# Side-chain substitutions in a minibinder against a histidine-pathway isomerase

The target is 1-(5-phosphoribosyl)-5-[(5-phosphoribosylamino)methylideneamino] imidazole-4-carboxamide isomerase from Alphaproteobacteria, with the sequence: MKVIPVLDIRSGLVVRARLGDRATYAPIETPLADSPDPTAIVNGFLALHPFDTFYIADLDGIERHRPAHALVESLANRFGDLTFWVDSGIGTADEVLGGPVLPNARKIIASESMSDAVDLAPLRDSALLSLDFRGDAFMGPPAMLEDSARWPGDVIVMTLGRVGSQAGPDLERLSAIAQRAPDSRIWAAGGVRHPSDLSALAKIGIEGVLVATALHSGALSRQDLQDL

The starting binder, 79 residues long, is: SEEEEAREEFRREGIRPYLNIGGKFVPLPDDSSEDDNIDALFEAYRESRADSGLSEAAIRRLFLREMAFASDDDLEYVD

Co-folded model of the target and the binder:
């Protein structure tokens, strides 16, 4: 079971989304680092555990179609032994195939960002697919969910975190998706808040999890990560 | 945890949890695995970003991500 830290990056800083704040994103405050600078945050995570892969939401790309290529390149070059999964809000085949190529950075294409289904099987190790769910509803072209022959080697299943319900990740959905795609590694995003969630996901064959708040709060501790 | 115990005490007292989205209080979905208030949460989110200049597609993507990684720290309790 792998744990992948999530970083949201906007205008050169790691930021944290707050549902209740009027400001939608503010520079992160975390016990893991003294600064919201992306290098400081990555080093803070590495001091907690030797993570090998990081998920970046490039909010400049998502919000304004101005991907932070220089920042991603700087992180990838500085941390050459790490892998970065970068979501810049792309949704077309041309966007997946275009742009700068970095040996340790991979592009994420999310189903909700697509206008038309994309065949990602030829991009097996260079791209990732995110299958986005809003409750029971799949978001994006139905063929991306229905036709697993289009899937690359790594598929993220992004679901709503059920705040306040004590419910963990959507195990039923994750299990059904994993059964349909034996040649793809399935990654969970949403609802992971406790070490027992990791155990439950491992039992259904999920490769790993994307985690944000639980790493900063200590809900997943150094000891919990060592026990992986 | 102490926070979980406090929330349970609030429930017993009839104090209900809400999400505050841009000054609009939206009740949490019922337990039992259903997201009955998802449409209401999205509409409140979209309204709070009406003056942002963001496209509808960007708003949808940010909503999903913010809800996927939301925590119990985002809860507020009102009478």
């Amino acid at each position: 079971m792998k744990v992948i830290p999530v970083l949201d990056i906007r205008s050169g800083l790691v930021v944290r989304a707050r549902l209740g704040d009027r400001a939608t994103y503010a520079p992160i405050e975390t016990p893991l680092a003294d600064s919201p600078d992306p290098t400081a945050i990555v080093n803070g995570f590495l001091a907690l555990h030797p993570f090998d892969t990081f998920y970046i939401a490039d909010l400049d790309g998502i919000e304004r179609h101005r991907p932070a290529h220089a920042l991603v390149e700087s992180l990838a070059n500085r941390f050459g032994d790490l892998t970065f999964w970068v979501d810049s809000g792309i949704g077309t085949a041309d966007e997946v195939l275009g742009g700068p190529v970095l040996p340790n950075a991979r592009k994420i294409i999310a189903s909700e960002s697509m206008s038309d289904a994309v065949d990602l099987a030829p991009l097996r190790d260079s791209a990732l697919l995110s299958l986005d769910f809003r409750g029971d509803a799949f978001m994006g072209p139905p063929a991306m969910l229905e036709d697993s022959a289009r899937w690359p080697g790594d598929v993220i299943v992004m679901t709503l975190g059920r705040v306040g319900s004590q419910a963990g990740p959507d195990l039923e959905r994750l299990s059904a998706i994993a059964q349909r795609a034996p040649d793809s590694r399935i990654w969970a995003a949403g609802g992971v808040r406790h070490p027992s969630d990791l155990s439950a996901l491992a039992k259904i064959g999920i490769e790993g999890v994307l985690v944000a708040t639980a790493l900063h709060s200590g809900a997943l501790s150094r000891q919990d990560l060592q026990d992986l | 945890s102490e926070e979980e115990e406090a929330r349970e005490e609030f429930r017993r007292e009839g104090i209900r949890p809400y999400l505050n989205i841009g000054g609009k209080f939206v009740p949490l979905p019922d337990d039992s695995s259903e997201d009955d208030n998802i449409d209401a949460l999205f509409e409140a989110y979209r309204e709070s970003r009406a003056d942002s200049g963001l496209s509808e597609a960007a708003i949808r993507r940010l909503f999903l991500r913010e809800m996927a990684f939301a925590s119990d720290d985002d809860l507020e309790y009102v009478d």

The site combines strand residues with the loops around target Leu19, Arg134 and Val163, offering both hydrocarbon surface and charged groups. The binder meets it mainly through its third helix, with further contacts from its second helix, first strand and loops. All structures here are predicted, and every verdict on binding is computed from their interfaces rather than measured.

Each round modifies the incumbent, the best design so far. Residues belong to the binder unless marked as the target's.

1. Ala70 to Leu, in the loop after the third helix, is predicted to bind better. Alanine has no lasting contact, whereas leucine reaches target Val163. The longer side chain probably helps by covering hydrophobic surface that a methyl group cannot reach. This variant becomes the incumbent.

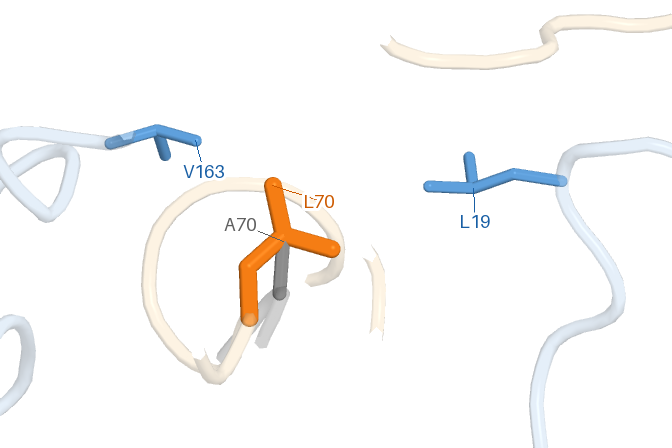
Ala70 to Leu near target Leu19 and Val163, with the old side chain gray, the new one orange and target residues blue. In every panel, a dashed line is a polar contact in that particular model; the description keeps to bonds found in a majority of the models.

2. Asp35 to Asn in the second helix, with Leu64 to Ile in the third, is expected to enhance affinity. Asp35 has no steady partner, but Asn35 lies against target Asp136 and hydrogen-bonds to its backbone; a neutral amide should sit more easily beside that acid. Ile64 retains target Asp132 and Met158, exchanging target Leu160 for Glu112 and Met139. Both substitutions are kept, though their shares cannot be separated.

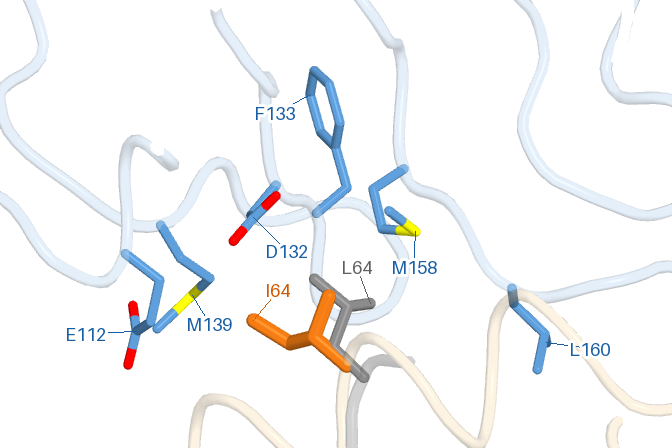
Leu64 to Ile among target Glu112, Asp132, Met139, Met158 and Leu160.

3. Pro17 to Arg in a loop, with Glu66 to Asp and Met67 to Phe in the third helix, is predicted to stabilize the complex. Arg17 hydrogen-bonds to the backbone of target Gly164, where proline had no stable contact. Asp66 preserves the hydrogen bond to target Tyr25, but loses target Leu19 and lies near the like charge of target Asp8. Phe67 keeps the backbone hydrogen bond to target Gly161 without methionine's contacts to target Leu19 and Leu160. The arginine is a plausible but unproven source of the gain, and all three are carried forward.

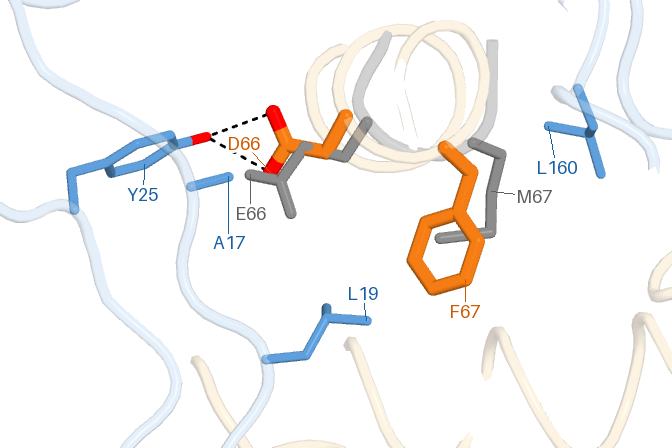
Glu66 to Asp and Met67 to Phe beside target Ala17, Leu19, Tyr25 and Leu160.

4. With Arg17 to Val, Leu54 to Gln, Phe63 to Leu and Arg65 to Tyr, the design is predicted to bind far worse. No reliable placement emerges, so only the old contacts can be read. Tyrosine cannot reproduce the salt bridge from Arg65 to target Asp8, nor valine the side-chain hydrogen bonding of arginine. Leu54 had rested on target Glu63, and Phe63 on target Arg134 and Leu160. Any of these changes could matter, and the incumbent stands.

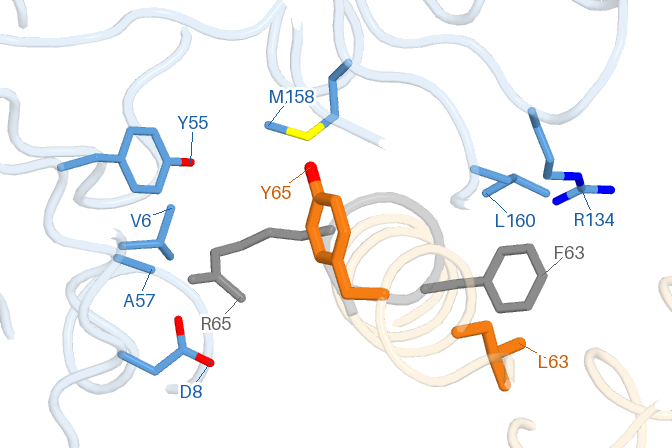
Arg65 to Tyr and Phe63 to Leu, laid onto the incumbent's pose near target Asp8, Ala57, Arg134 and Leu160.

5. Ile38 to Leu, Ser48 to Ala, Leu62 to Ile and Asp66 to Leu are together expected to reduce affinity sharply. The binding geometry becomes uncertain. In the incumbent, Ile38 covers target Arg134 and Leu160, Leu62 meets target Ile62 and Glu63, and Ser48 only grazes target Ala23. Shifting a side chain's branch point may spoil a close fit, and leucine cannot accept Asp66's hydrogen bond from target Tyr25. None is retained.

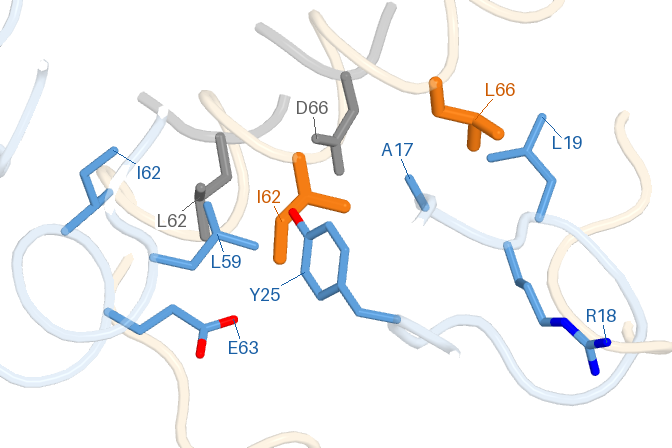
Asp66 to Leu and Leu62 to Ile, laid onto the incumbent's pose near target Ala17, Tyr25, Ile62 and Glu63.

6. Leu75 to Met, in the last loop, is predicted to destabilize the complex greatly. Leucine touches target Val163, while the more flexible methionine finds no steady partner. Arg17 also loses its packing against target Gly164, and Ser33 against target Arg162. These small peripheral changes do not readily explain so large an effect. Leucine stays.

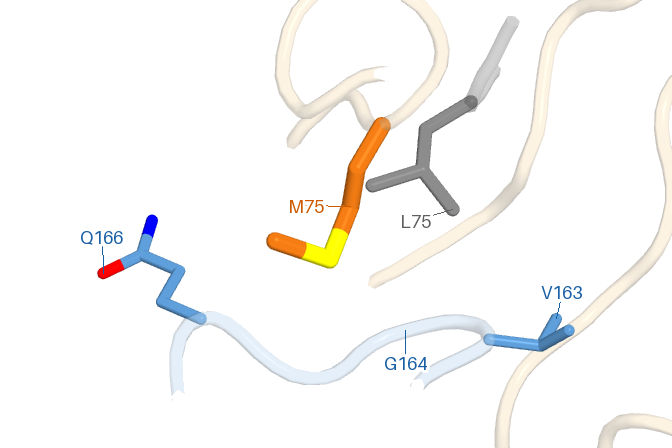
Leu75 to Met near target Val163, Gly164 and Gln166.

7. Combining Ser48 to Ala with the loop substitutions Asp73 to Glu and Asp74 to Glu gives a design predicted to bind much worse. It cannot be placed with confidence. Beforehand, Asp74 forms a salt bridge with target Arg16, while Ser48 and Asp73 contribute little direct contact. Both acids keep their charge, and the old contacts do not identify a cause. The incumbent remains.

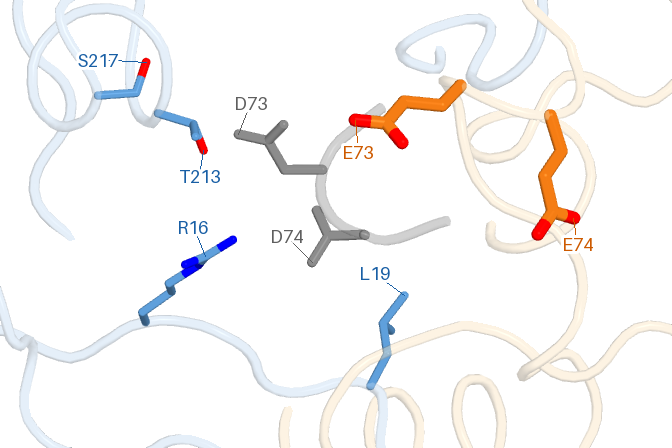
Asp74 to Glu and Asp73 to Glu, laid onto the incumbent's pose near target Arg16, Leu19, Thr213 and Ser217.

8. Arg49 to Lys, in the second helix, is expected to leave affinity essentially unchanged. Arginine hydrogen-bonds to the backbone of target Ala23, whereas lysine only brushes target Ala23, Thr24 and Tyr25. That bond therefore seems dispensable, at least when a long, positive side chain remains. With nothing gained, arginine is kept.

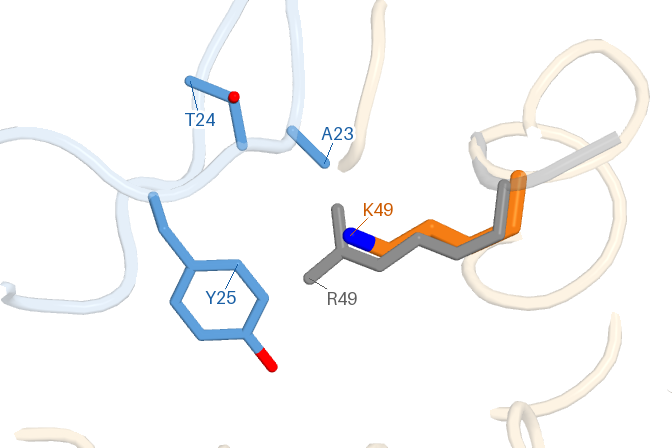
Arg49 to Lys beside target Ala23, Thr24 and Tyr25.

9. Ser32 to Ala, Phe42 to Tyr, Arg49 to Phe and Asp66 to Glu are predicted to destabilize the complex severely. No dependable arrangement is found. Ser32 was marginal, but Phe42 lay against target Arg134, where an added hydroxyl may not fit. Phe49 removes a charge and the donor to target Ala23. Glu66 restores a residue that earlier designs accommodated, so it is unlikely to be the whole explanation. The set is discarded.

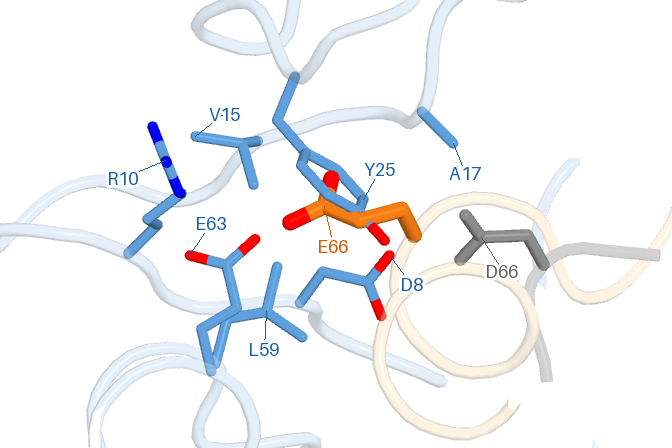
Asp66 to Glu, laid onto the incumbent's pose near target Asp8, Ala17 and Tyr25.

10. Glu34 to Arg, Arg49 to Val and Phe69 to Met are expected to reduce affinity. Glu34, in the second helix, hydrogen-bonds to the backbone of target Gly161, Arg162 and Val163; arginine leaves that loop for salt bridges with target Asp136, Asp170 and Glu172, close to the like charge of target Arg173. Val49 trades the bond to target Ala23 for contact with target Arg22. Met69 stays in the pocket of target Val6, Met158, Ala189 and Leu210 and adds target Tyr55, but loses target Ala212 and a backbone bond to target Thr213. The new salt bridges apparently cannot offset the losses, and the incumbent holds.

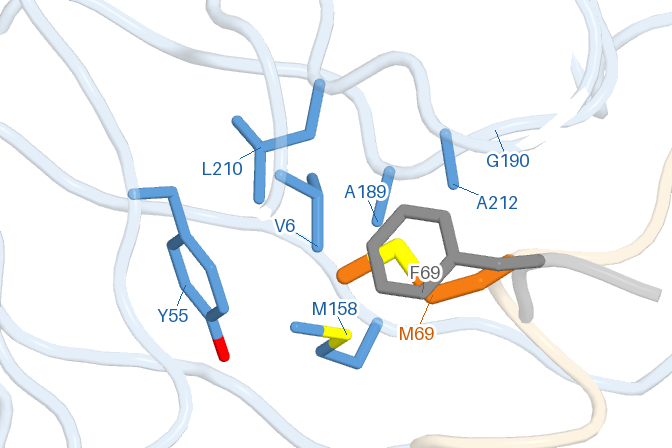
Phe69 to Met among target Val6, Tyr55, Met158, Ala189, Leu210 and Ala212.

11. Leu19 to Met, Asn37 to Gln, Asp74 to Glu and Leu75 to Ile yield a design predicted to bind better. Glu74 gives up the salt bridge to target Arg16, instead lying along target Arg18 and Leu19 and hydrogen-bonding to the latter's backbone. Met19, Gln37 and Ile75 make only glancing contact. Elsewhere, Ile21 gains target Leu19 and Asn35 hydrogen-bonds to target Asp136. Glutamate's extra reach may help, although it also featured in round 7. Ile75 loses target Val163, suggesting that this loss alone does not explain round 6. All four enter the incumbent.

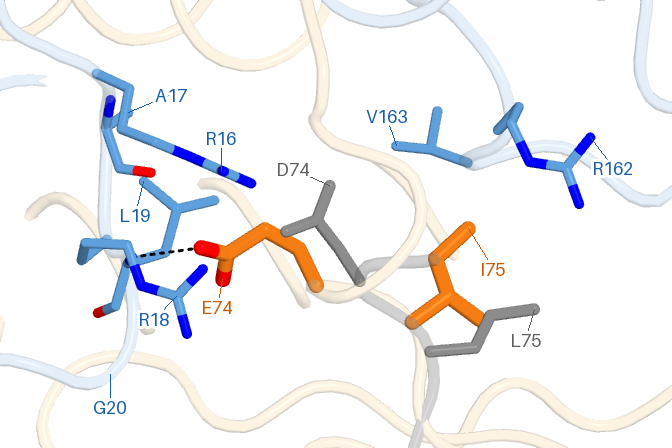
Asp74 to Glu and Leu75 to Ile near target Arg16, Arg18, Leu19, Arg162 and Val163.

12. Tyr45 to His, with Asp66 to Glu, is predicted to destabilize the complex. Tyr45, in the second helix, skims target Leu19 and Tyr25, and the smaller histidine has no steady contact. Glu66 keeps target Ala17 and Tyr25 and escapes the like charge of target Asp8, but loses target Leu19, which Asp66 touches in this incumbent. A salt bridge from Asp73 to target Arg16 also disappears. Relieving the repulsion seems insufficient, and neither substitution is adopted.

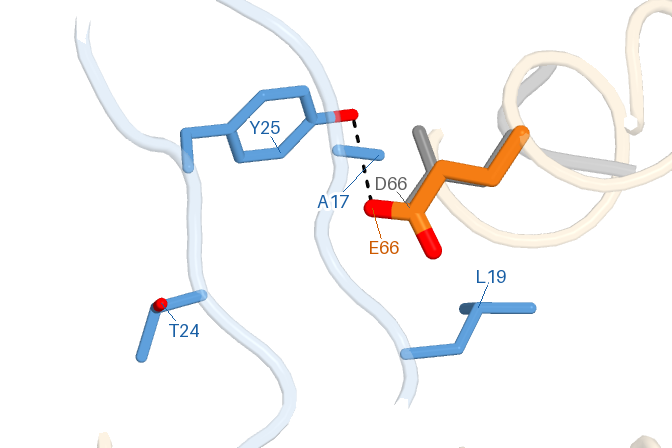
Asp66 to Glu beside target Ala17, Leu19, Thr24 and Tyr25.

13. Ser71 to Tyr, in the last loop, is expected to reduce affinity drastically. Serine hydrogen-bonds to target Arg16; with tyrosine, the binder has no credible position. The ring probably crowds a space suited to a small residue and holds its hydroxyl too far out to replace the bond. Serine is retained.

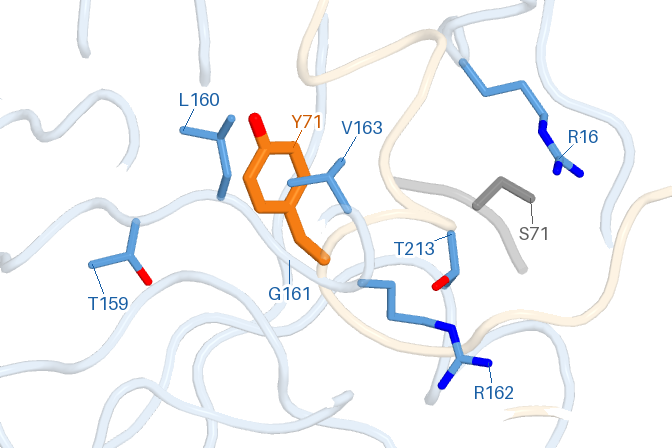
Ser71 to Tyr, laid onto the incumbent's pose near target Arg16, Leu160, Val163 and Thr213.

14. A variant bearing Arg49 to Gln, Ala58 to Leu and Phe69 to Tyr is predicted to bind far worse. The binder shifts, and Tyr69 lies against target Gly161, Gly168 and Gly191, outside phenylalanine's pocket. Gln49 keeps target Thr24 and bonds to the backbone of target Ala23. Leu58 gains packing with target Leu59, Ile62 and Glu63, but Ile38 and Phe42 lose target Arg134. Either a hydroxyl unsuited to the nonpolar pocket or added bulk at position 58 could drive the displacement. The incumbent is unchanged.

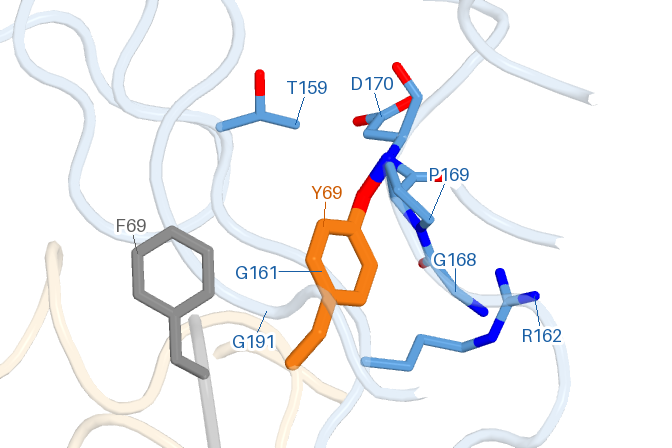
Phe69 to Tyr, with the old binder laid onto the new pose, near target Gly161, Gly168 and Gly191.

15. Asn20 to Thr, Leu41 to Phe, Asp66 to Lys and Leu70 to Ser are predicted to destabilize the complex markedly. Thr20, in the first strand, loses the backbone pairing with target Gly20, and Phe41 exchanges target Val163 for Leu19. Lys66 bonds to the backbone of target Arg18 in place of target Tyr25. Ser70 touches target Val163 and bonds to the backbone of target Leu19, but the main-chain bond to target Arg193 is gone. The replacement bonds appear to be a poor trade, and the variant is dropped.

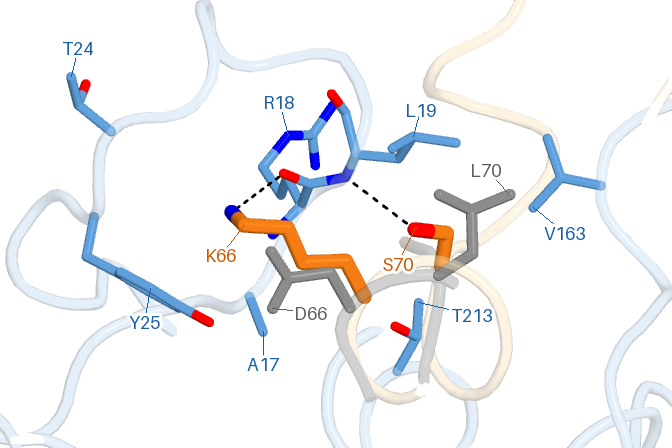
Asp66 to Lys and Leu70 to Ser near target Arg18, Leu19, Tyr25 and Val163.

16. Leu62 to Asp and Asp66 to Gly, both in the third helix, are expected to reduce affinity substantially. Asp62 takes over the hydrogen bond to target Tyr25, but abandons target Ile62 and puts a negative charge beside target Glu63. Gly66 loses nearly all contact and may also loosen the helix. Backbone pairing with target Leu19 and Gly20 is lost as well. Neither is carried forward.

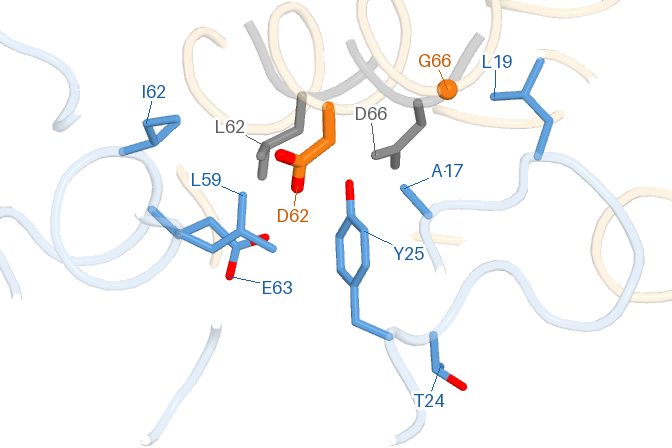
Leu62 to Asp and Asp66 to Gly near target Leu19, Tyr25, Ile62 and Glu63.

17. With Ile21 to Leu, in the first strand, the design is predicted to bind much worse. Both isomers touch target Leu19, and Leu21 adds a backbone bond to target Gly20. However, Gly22 loses its backbone bond to target Leu19, Arg49 leaves target Thr24 and Ile64 leaves target Leu160. Isoleucine's beta-branching favors strand geometry and may keep this edge aligned, though the mixed gains and losses do not fully explain the drop. Isoleucine stays.

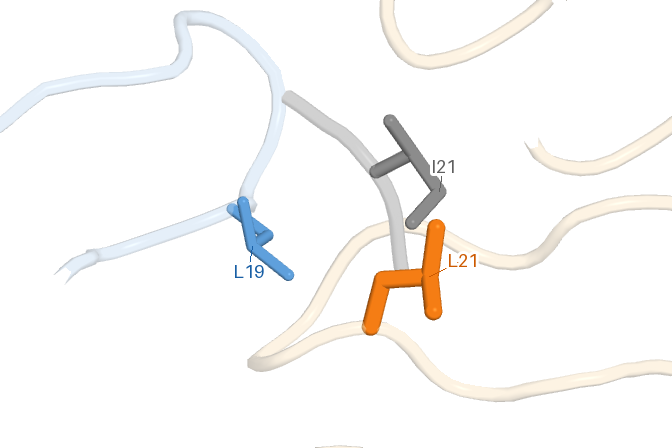
Ile21 to Leu beside target Leu19, with the old binder laid onto the new pose.

18. Tyr45 to Phe, Arg49 to Glu and Glu74 to Asp are predicted to destabilize the complex strongly. The binder's placement is unresolved. Phe45 removes a hydroxyl near target Leu19 and Tyr25, Glu49 reverses the charge beside target Thr24, and Asp74 may fall short of the backbone of target Leu19. No single cause can be assigned, and the incumbent stands.

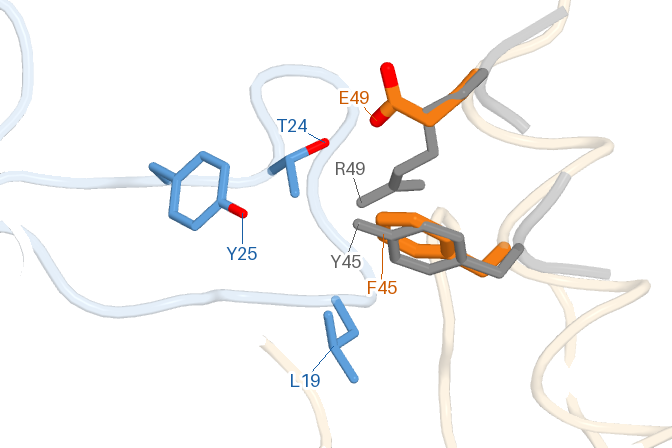
Arg49 to Glu and Tyr45 to Phe, laid onto the incumbent's pose near target Leu19, Thr24 and Tyr25.

The best design is that of round 11, which also carries the substitutions of rounds 1, 2 and 3. Its modelled interface is confident, and it is predicted to bind far better than the starting binder.

Its sequence is: SEEEEAREEFRREGIRRYMNIGGKFVPLPDDSSENDQIDALFEAYRESRADSGLSEAAIRRLFIRDFAFLSDDEIEYVD

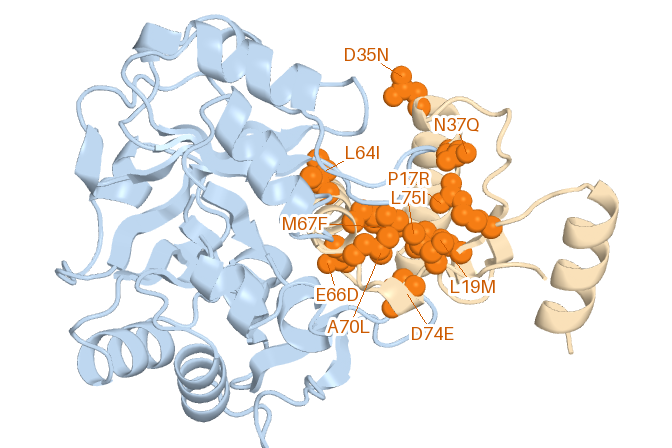
The final complex, with the target pale blue, the binder pale orange and side chains that differ from the start as orange spheres.

The predictions favor a third helix that combines hydrophobic fit with well-placed charge. Phe69 fills the pocket of target Val6, Met158, Ala189, Leu210 and Ala212. Phe63, Ile64 and Phe67 gather around target Leu160, supported by Ile38, and Leu62 covers target Ile62. Arg61, never varied, pairs with target Asp87 and Asp132, and Arg65 with target Asp8. Position 66 suits an acid that can accept a hydrogen bond from target Tyr25.

Around this core, single substitutions give the clearest preferences: leucine over alanine at 70, serine over tyrosine at 71, isoleucine over leucine at 21, and leucine over methionine at 75, with arginine and lysine about equal at 49. Arg17, Asn35 and Glu74, which hydrogen-bond to the target's backbone, are favored as parts of combinations. The predictions argue against bulk at 71 and, less certainly, against a hydroxyl on the ring at 69, an acid at 62, and changes that disturb backbone pairing with target Leu19 and Gly20.